# Fitting a minibinder to a DUF177 protein

Our starting design is a 63-residue minibinder that lays two helices against its target, a DUF177 domain-containing protein from Porphyromonas. Every structure and binding outcome here is computed rather than measured.

The target: MNAYTISFKSIKQDEETFEFPLDSGFWKRQESDEILDGDVMAIVHVAHGAGGTFELELDFQGTVSVACHRCTAPLTVDVDSVSELVVKYGDEYLDNGDDLIIIPEREGTLDLSEIMYELVLFSLPFTCKHPIDECNPEMLKYLAGSEEAEEDADEWEVDEE

The starting binder: NKPSRKELYLFALYLVEKRKAMKKIDLEAMRKSGASEAEIEETREYYERRIRRAEFMAKKNKQ

The two are predicted to dock like this:
């Protein structure tokens, strides 16, 4: 059982709170190219719900580092979001990617690592780029010369928020 | 600067396609390097979970 696992069998009170620091080691272990680094605290509140379910509220606060959409240099982005999940006992593990997760009652545990990564990722601003005068000019020159770039970023680029 | 519904939809669609492409590339490389069937299956399931989550986000935010 790793540091990001909750044992639901151990929750006897009406509600319980868990703290998960998502430090540099967490982000490196995800081995993903979307979020490169960060210092985020996850506060996970678990309450008993109807029908023997567990209702999770996940509060994420801190910063992450992503690649600037314009120059690819590191960019620090604030994280301040709240997400909700429901966990339910069943015969086997099931996560279809929605807000409901089923876990085997025999084990009664859930590793939140992948889920927390995704929840933070989807909370980030759509446009993650430096002001152009803060971008690395050498990277801008390199990217301008590349024909393979998906700089048809115009297709999902939005000048307004 | 929280993303709008339209922005989440577009980002989720981008992630679906990106993750499908990465899945194909990584699985092919693993087969060429002689990775075990268990390792290949684990990686396939990893990508499928992440693709499903992005697909759900796209579906949730479609307008």
């Amino acid at each position: 059982m790793n540091a990001y696992t909750i044992s639901f069998k151990s929750i006897k009170q009406d509600e319980e709170t868990f703290e998960f620091p998502l430090d540099s080691g967490f982000w490196k272990r995800q081995e993903s190219d979307e979020i490169l680094d960060g210092d985020v605290m996850a506060i996970v509140h678990v309450a008993h719900g109807a029908g023997g379910t567990f209702e999770l509220e996940l509060d994420f606060q801190g910063t992450v580092s992503v690649a600037c959409h314009r120059c690819t240099a590191p960019l620090t982005v604030d994280v301040d979001s709240v997400s909700e999940l429901v966990v339910k006992y069943g015969d086997e593990y099931l996560d279809n990617g929605d807000d409901l997760i089923i876990i085997p009652e025999r084990e009664g545990t859930l590793d939140l690592s992948e889920i927390m990564y995704e929840l933070v990722l989807f909370s980030l601003p759509f446009t993650c780029k430096h002001p152009i005068d803060e971008c690395n000019p050498e990277m801008l020159k390199y990217l301008a010369g590349s024909e393979e770039a998906e700089e048809d970023a115009d297709e999902w680029e939005v000048d307004e928020e | 600067n929280k993303p709008s519904r339209k922005e989440l939809y577009l980002f989720a669609l981008y992630l679906v396609e990106k993750r499908k492409a990465m899945k194909k590339i990584d699985l092919e490389a693993m087969r060429k390097s002689g990775a075990s069937e268990a390792e290949i299956e684990e990686t396939r399931e990893y990508y499928e979970r992440r693709i499903r989550r992005a697909e759900f986000m796209a579906k949730k935010n479609k307008q």

At the centre, binder F11, A12 and L15 in helix 1, and A54 and M57 in helix 2, cover a hydrophobic patch formed by target L121, F122 and F126. Around it, binder K18, R19, R49, R50 and R53 form salt bridges with the target's acidic residues. Each step makes substitutions in the best design so far, which we call the baseline.

## 1. E7D+L8K

We begin with E7D+L8K, and the prediction is improved binding relative to the starting design.

Both helix 1 positions only graze the target, before and after: position 7 at target F126, position 8 at target F122. Elsewhere, binder R53 gains packing against target F122, but the local contacts do not explain the improvement. We carry both substitutions forward.

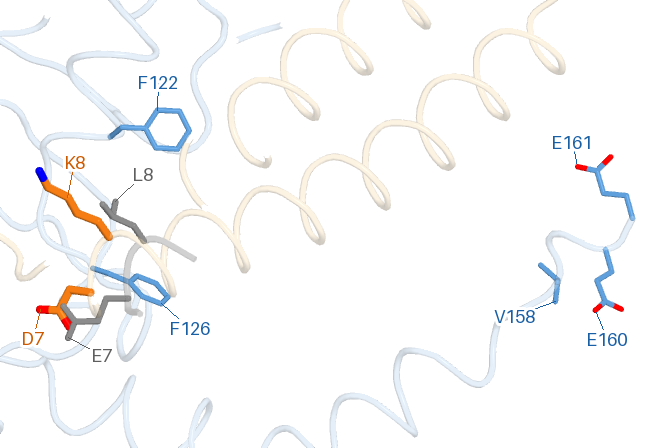
E7D+L8K near target F122 and F126, with old side chains gray, new ones orange and target residues blue. In every panel, a dashed line is a polar contact in that particular model; only those that persist from model to model count as bonds in the text.

## 2. A12Y+R53N

Predicted affinity after A12Y+R53N stands far below that of the baseline.

The variant has no reliable placement. In the baseline, R53 in helix 2 pairs with target D95 and hydrogen-bonds to the target backbone at G97 and D98. Asparagine lacks that charge and reach, while tyrosine at position 12 may crowd target F122. Either could be responsible, and we keep neither.

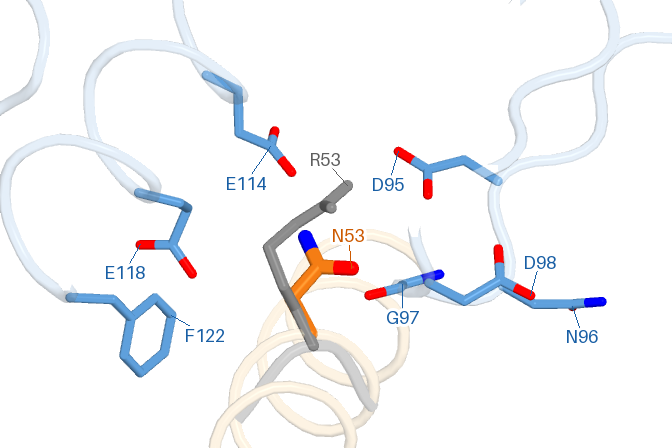
R53N laid onto the baseline pose, near target D95, G97, D98 and E118.

## 3. K8L+F11N

With K8L+F11N, modelled target engagement improves on the baseline.

The restored L8 rests against target S123. At position 11, phenylalanine lay against target L121 and F126. Asparagine instead hydrogen-bonds to the target backbone at L121 and L124, while packing against P125 and F126. A small amide plausibly suits this spot, where a target helix ends and leaves backbone groups available. Binder K2 also gains a salt bridge with target D80. The pair shares the credit, and this becomes our baseline.

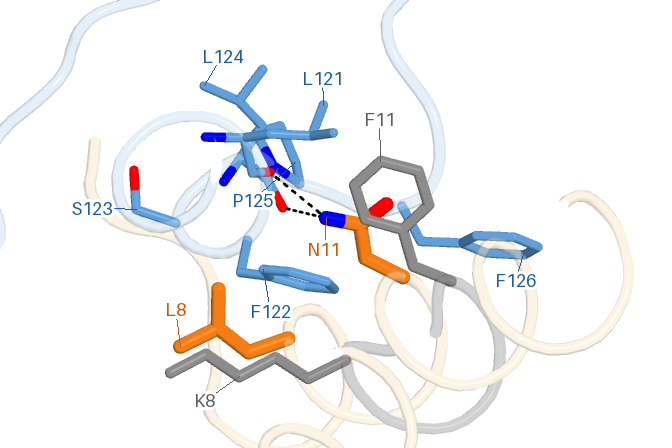
K8L+F11N beside the target stretch from L121 to F126.

## 4. N11L+R52G

For N11L+R52G, the prediction is much weaker binding, so the baseline stays.

Leucine touches target F122 and F126, but its side chain cannot make asparagine's hydrogen bonds. In helix 2, glycine gives up R52's hydrogen bond to the backbone of target N96. Binder K2 also loses target D80. This step alone cannot separate those losses.

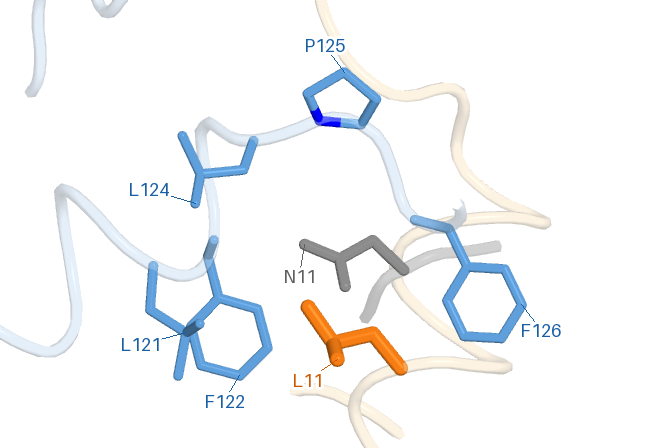
N11L among target L121, F122, L124, P125 and F126.

## 5. N11L+S33A

Computed affinity after N11L+S33A falls far below the baseline's.

Position 33 makes no lasting target contact as serine or alanine, while L11 again trades hydrogen bonds to the target backbone for hydrophobic packing. Two large setbacks now share N11L, which suggests that asparagine's polar group matters more than its size. We retain the baseline.

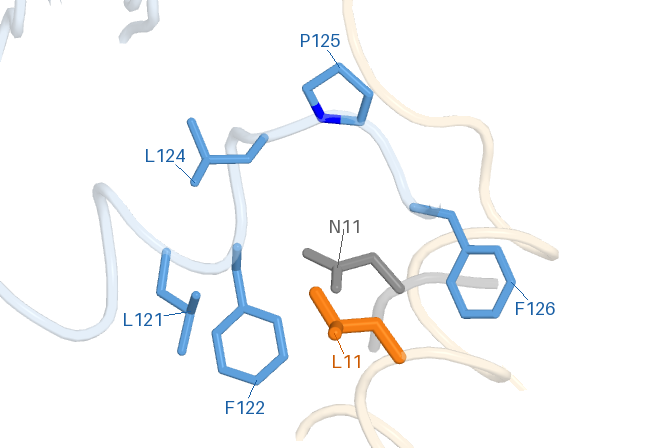
N11L beside target L121, F122 and the loop from L124 to F126.

## 6. R52G+M57F

R52G+M57F leaves predicted target engagement comparable to the baseline's.

Glycine again drops the hydrogen bond to target N96. Phenylalanine keeps methionine's contact with target F122 and also reaches L119. Unless the effects cancel, R52 looks dispensable, which further implicates N11L in step 4. Neither substitution is adopted.

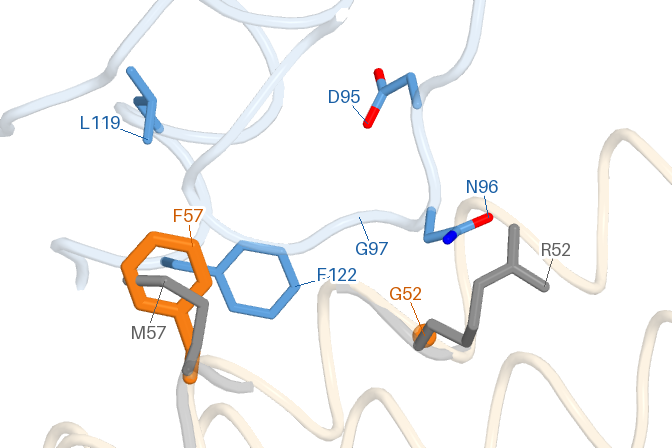
R52G+M57F near target N96, G97, L119 and F122.

## 7. K18Q+A54I

For K18Q+A54I, binding is predicted to weaken sharply, and the baseline stands.

K18 in helix 1 bridged target D33 and E34, whereas neutral glutamine merely brushes E34. In helix 2, A54 sat against target F122, yet the larger isoleucine hardly engages it. Binder L15 loses that ring too. Lost charge and an awkward fit are both plausible causes.

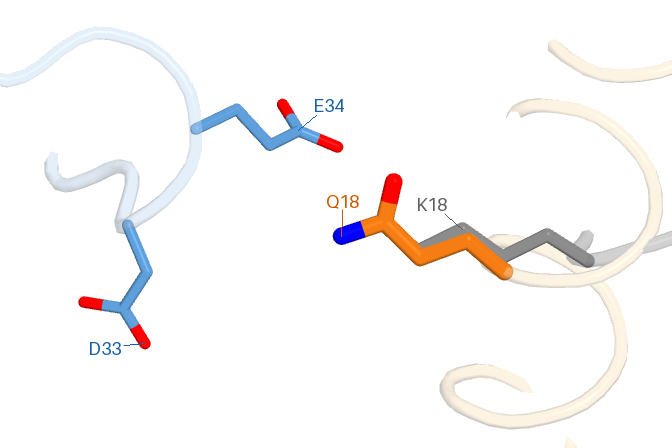
K18Q beside target D33 and E34.

## 8. A12V+L15N

Expected affinity after A12V+L15N lies far below that of the baseline, which we keep.

V12 still meets target F122, and N15 still meets target L121 and F122, but the binder shifts and its K2 loses target D80. A surviving contact need not be favorable: valine adds bulk at a close approach, and asparagine puts a polar group against hydrophobic side chains. Either may disturb the fit.

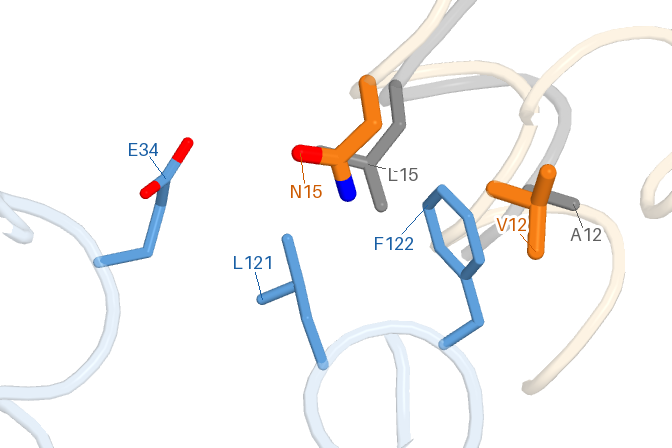
A12V+L15N near target E34, L121 and F122.

## 9. K18P+R53N

K18P+R53N greatly reduces modelled target engagement, so we discard it.

No dependable bound arrangement emerges. The substitutions remove the charges that paired with target D33, E34 and D95, and proline may also distort helix 1. R53N has now appeared in two poor variants, though never alone.

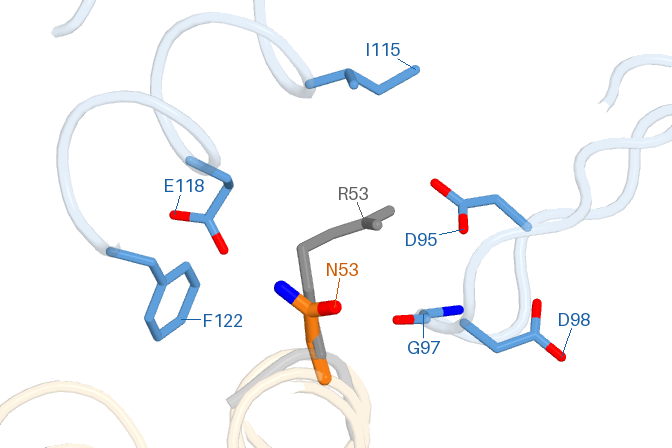
R53N overlaid on the baseline pose, near target D95, G97, E118 and F122.

## 10. A12P+Y14M

The prediction for A12P+Y14M is binding much weaker than the baseline's.

P12 touches target F126 as well as alanine's partner, F122, while M14 loses tyrosine's contact with target F126. The binder shifts, gaining some contacts but losing those of its K2 with target D80 and its P3 with target P125. Proline lacks a backbone hydrogen-bond donor, so helix distortion may contribute. We keep neither substitution.

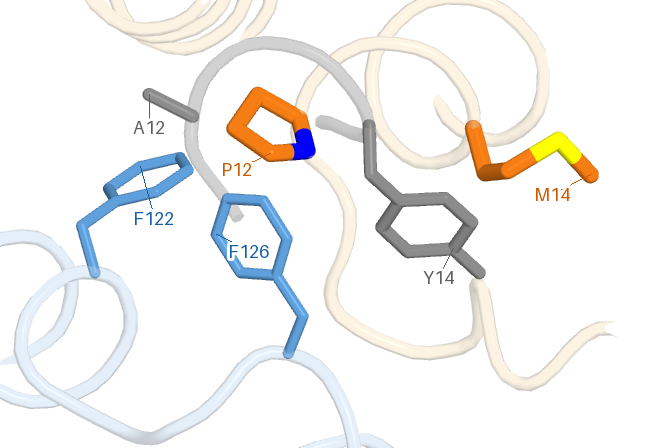
A12P+Y14M beside target F122 and F126.

## 11. L8K+R19F

Predicted affinity after L8K+R19F sits far below the baseline's, and we set the pair aside.

Lysine loosens position 8's contact with target S123. Phenylalanine replaces R19's salt bridge to target E118 with packing against F122, a ring that binder A12 now loses. Since L8K was part of an improvement in step 1, R19F is the likelier cause, although the surrounding sequence differs.

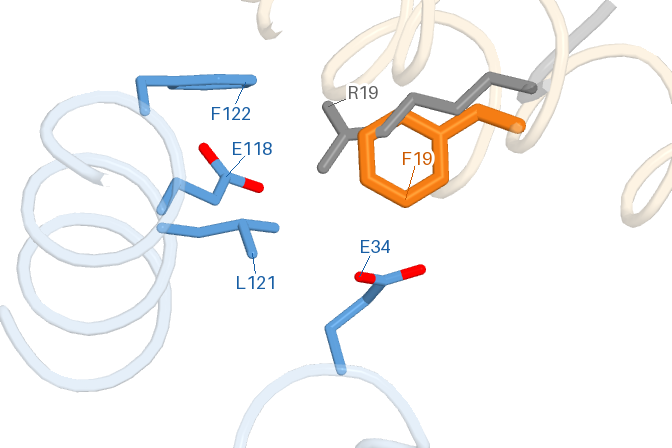
R19F near target E34, E118, L121 and F122.

## 12. P3M+D7E

P3M+D7E reduces computed target engagement, though less severely, and the baseline holds.

In the binder's opening loop, P3 lay against target L124 and P125; methionine retains only P125. Glutamate preserves D7's packing against target P125 and its hydrogen bond to the F126 backbone, adding another to T127. That extra bond brings no net benefit, perhaps because both new residues are more flexible.

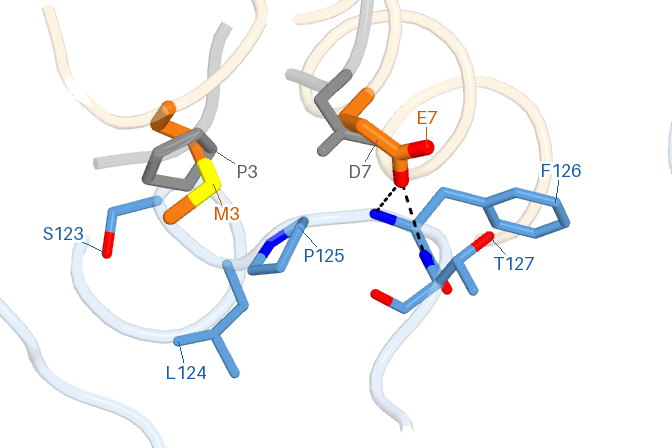
P3M+D7E along the target stretch from S123 to T127.

## 13. K2R+R52L

For K2R+R52L, predicted binding is essentially unchanged, so the baseline remains.

Arginine preserves K2's salt bridge with target D80 and adds a hydrogen bond to its backbone. Leucine still leans on target N96 but loses R52's hydrogen bond. Position 2 seems to accept either positive side chain, and position 52 again looks tolerant.

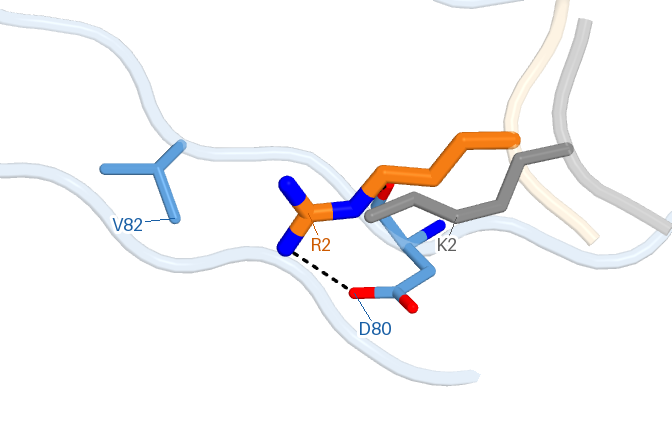
K2R beside target D80 and V82.

## 14. L15A+R19Q

Modelled affinity after L15A+R19Q stands far below that of the baseline.

Alanine keeps target F122 but no longer reaches L121. Glutamine hydrogen-bonds to target E34 and touches F122, in place of arginine's salt bridge with E118. The binder shifts, and its D7 lets go of target P125 and F126. Both positions have featured in earlier setbacks, suggesting that leucine's bulk and arginine's charge are useful. We retain both.

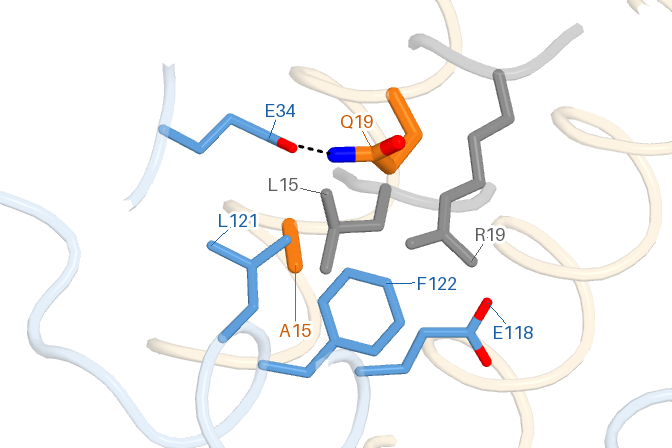
L15A+R19Q near target E34, E118, L121 and F122.

## 15. L15P+K18D

With L15P+K18D, expected target engagement drops steeply, and we stay with the baseline.

The variant cannot be placed with confidence, so we reason from the old contacts. Proline removes the leucine covering target L121 and F122 and may kink the helix. Aspartate would face target D33 and E34, probably turning attraction into repulsion.

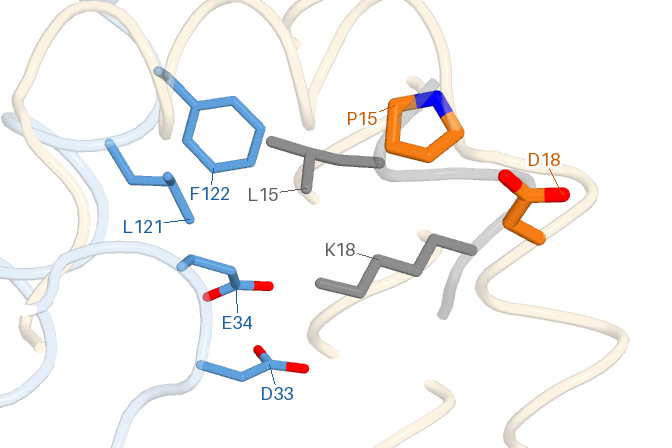
L15P+K18D laid onto the baseline pose, near target D33, E34, L121 and F122.

## 16. P3V+R52L

For P3V+R52L, the prediction is far weaker binding than the baseline's.

How this variant would sit is uncertain. R52L was tolerated in step 13, so suspicion falls on P3V. Proline's rigid ring may hold the binder's loop against target L124 and P125, an inference that also fits the decline with methionine in step 12. Neither substitution goes forward.

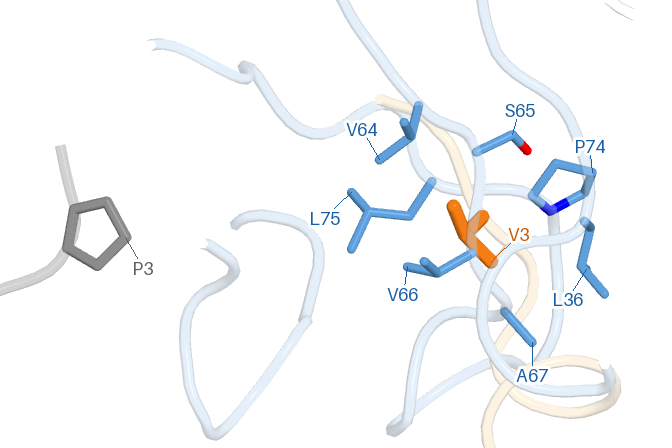
P3V overlaid on the baseline pose, with target L36, V64, V66 and P74.

## 17. L10Y+Y14F

Computed affinity after L10Y+Y14F is about level with that of the baseline, which we keep.

Both helix 1 positions pack against target F126 before and after. Large hydrophobic or aromatic side chains appear sufficient here, with no evident need for Y14's hydroxyl.

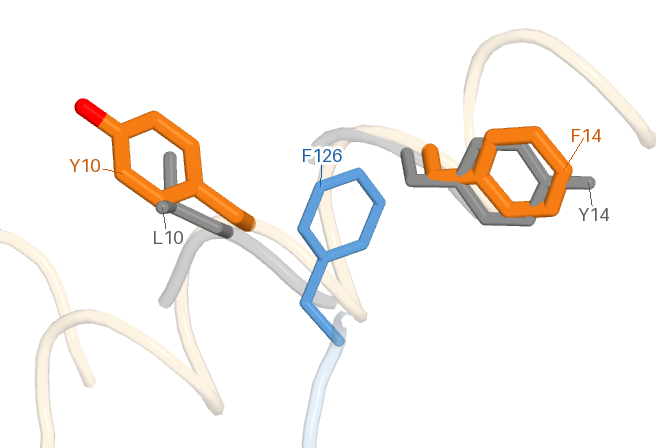
L10Y+Y14F around target F126.

## 18. D7F+N11Q

D7F+N11Q sharply reduces predicted target engagement relative to the baseline.

Phenylalanine touches target F126 but forfeits aspartate's hydrogen bond to its backbone. Glutamine rests against target F122 without asparagine's bonds to L121 and L124, and the binder shifts. The amide's reach may matter as well as its chemistry, although D7F could share the blame. We reject the pair.

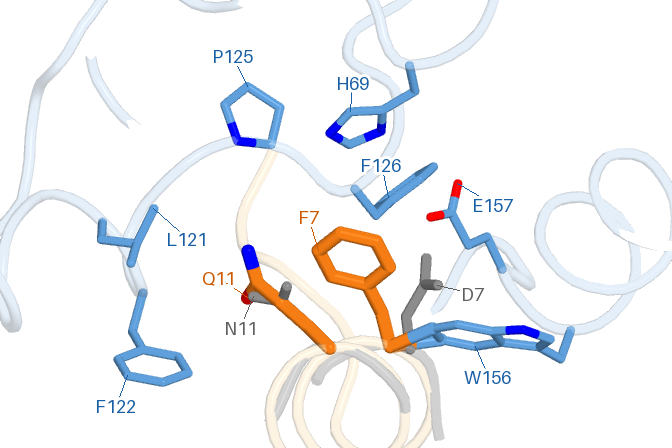
D7F+N11Q near target L121, F122, P125 and F126, with the baseline binder laid onto the new pose.

## 19. L8I+A54R

For L8I+A54R, binding is expected to be much weaker, leaving the baseline in place.

We have no trustworthy complex to inspect. Arginine may be too large for alanine's place against target F122, consistent with the isoleucine variant in step 7. Branching close to the backbone at position 8 could also upset the contact with target S123.

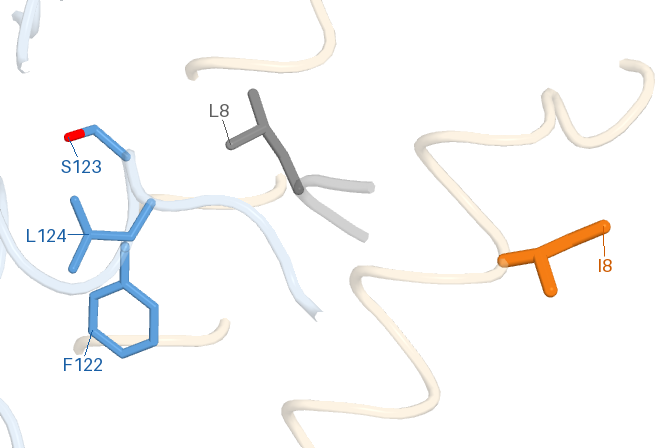
L8I laid onto the baseline pose, beside target F122, S123 and L124.

## What this target wants from a binder

The best design overall comes from step 3. It differs from the start by E7D+F11N, since position 8 returns to leucine. It is predicted to bind better than the start, with a confidently modelled interface.

Its sequence: NKPSRKDLYLNALYLVEKRKAMKKIDLEAMRKSGASEAEIEETREYYERRIRRAEFMAKKNKQ

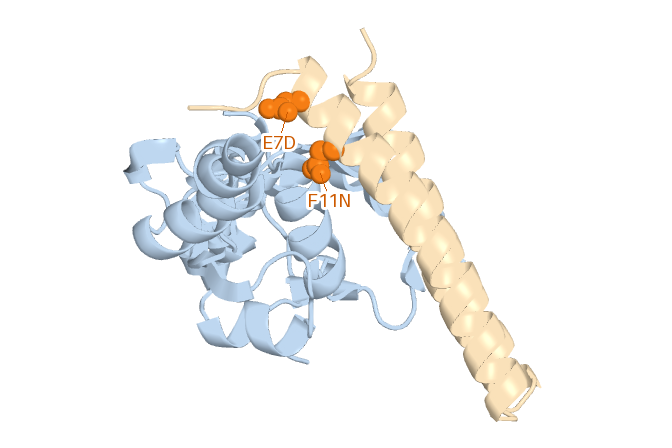
The whole final complex, with the target pale blue, the binder pale orange and the E7D+F11N side chains as orange spheres.

The predictions favor short polar side chains along the target backbone from L121 to F126. The clearest case is asparagine at binder position 11, supported by aspartate at 7, with P3 resting against the same stretch.

For the target's hydrophobic patch, they favor leucine at binder position 15, small alanines at 12 and 54, and large hydrophobic or aromatic residues at 10, 14 and 57. Around it, they favor positive charge: binder K18 facing target D33 and E34, R19 facing target E118, and R53 facing target D95. Binder R49 and R50 also form salt bridges but remain untested. Position 2 appears to take lysine or arginine, and position 52 seems permissive.

Because the substitutions come in pairs, these preferences are inferences. Taken together, the predictions argue against new prolines in helix 1, extra bulk at 12 or 54, replacing P3, removing the positive charges at 18, 19 and 53, and trading hydrogen bonds to the target backbone for hydrophobic contact.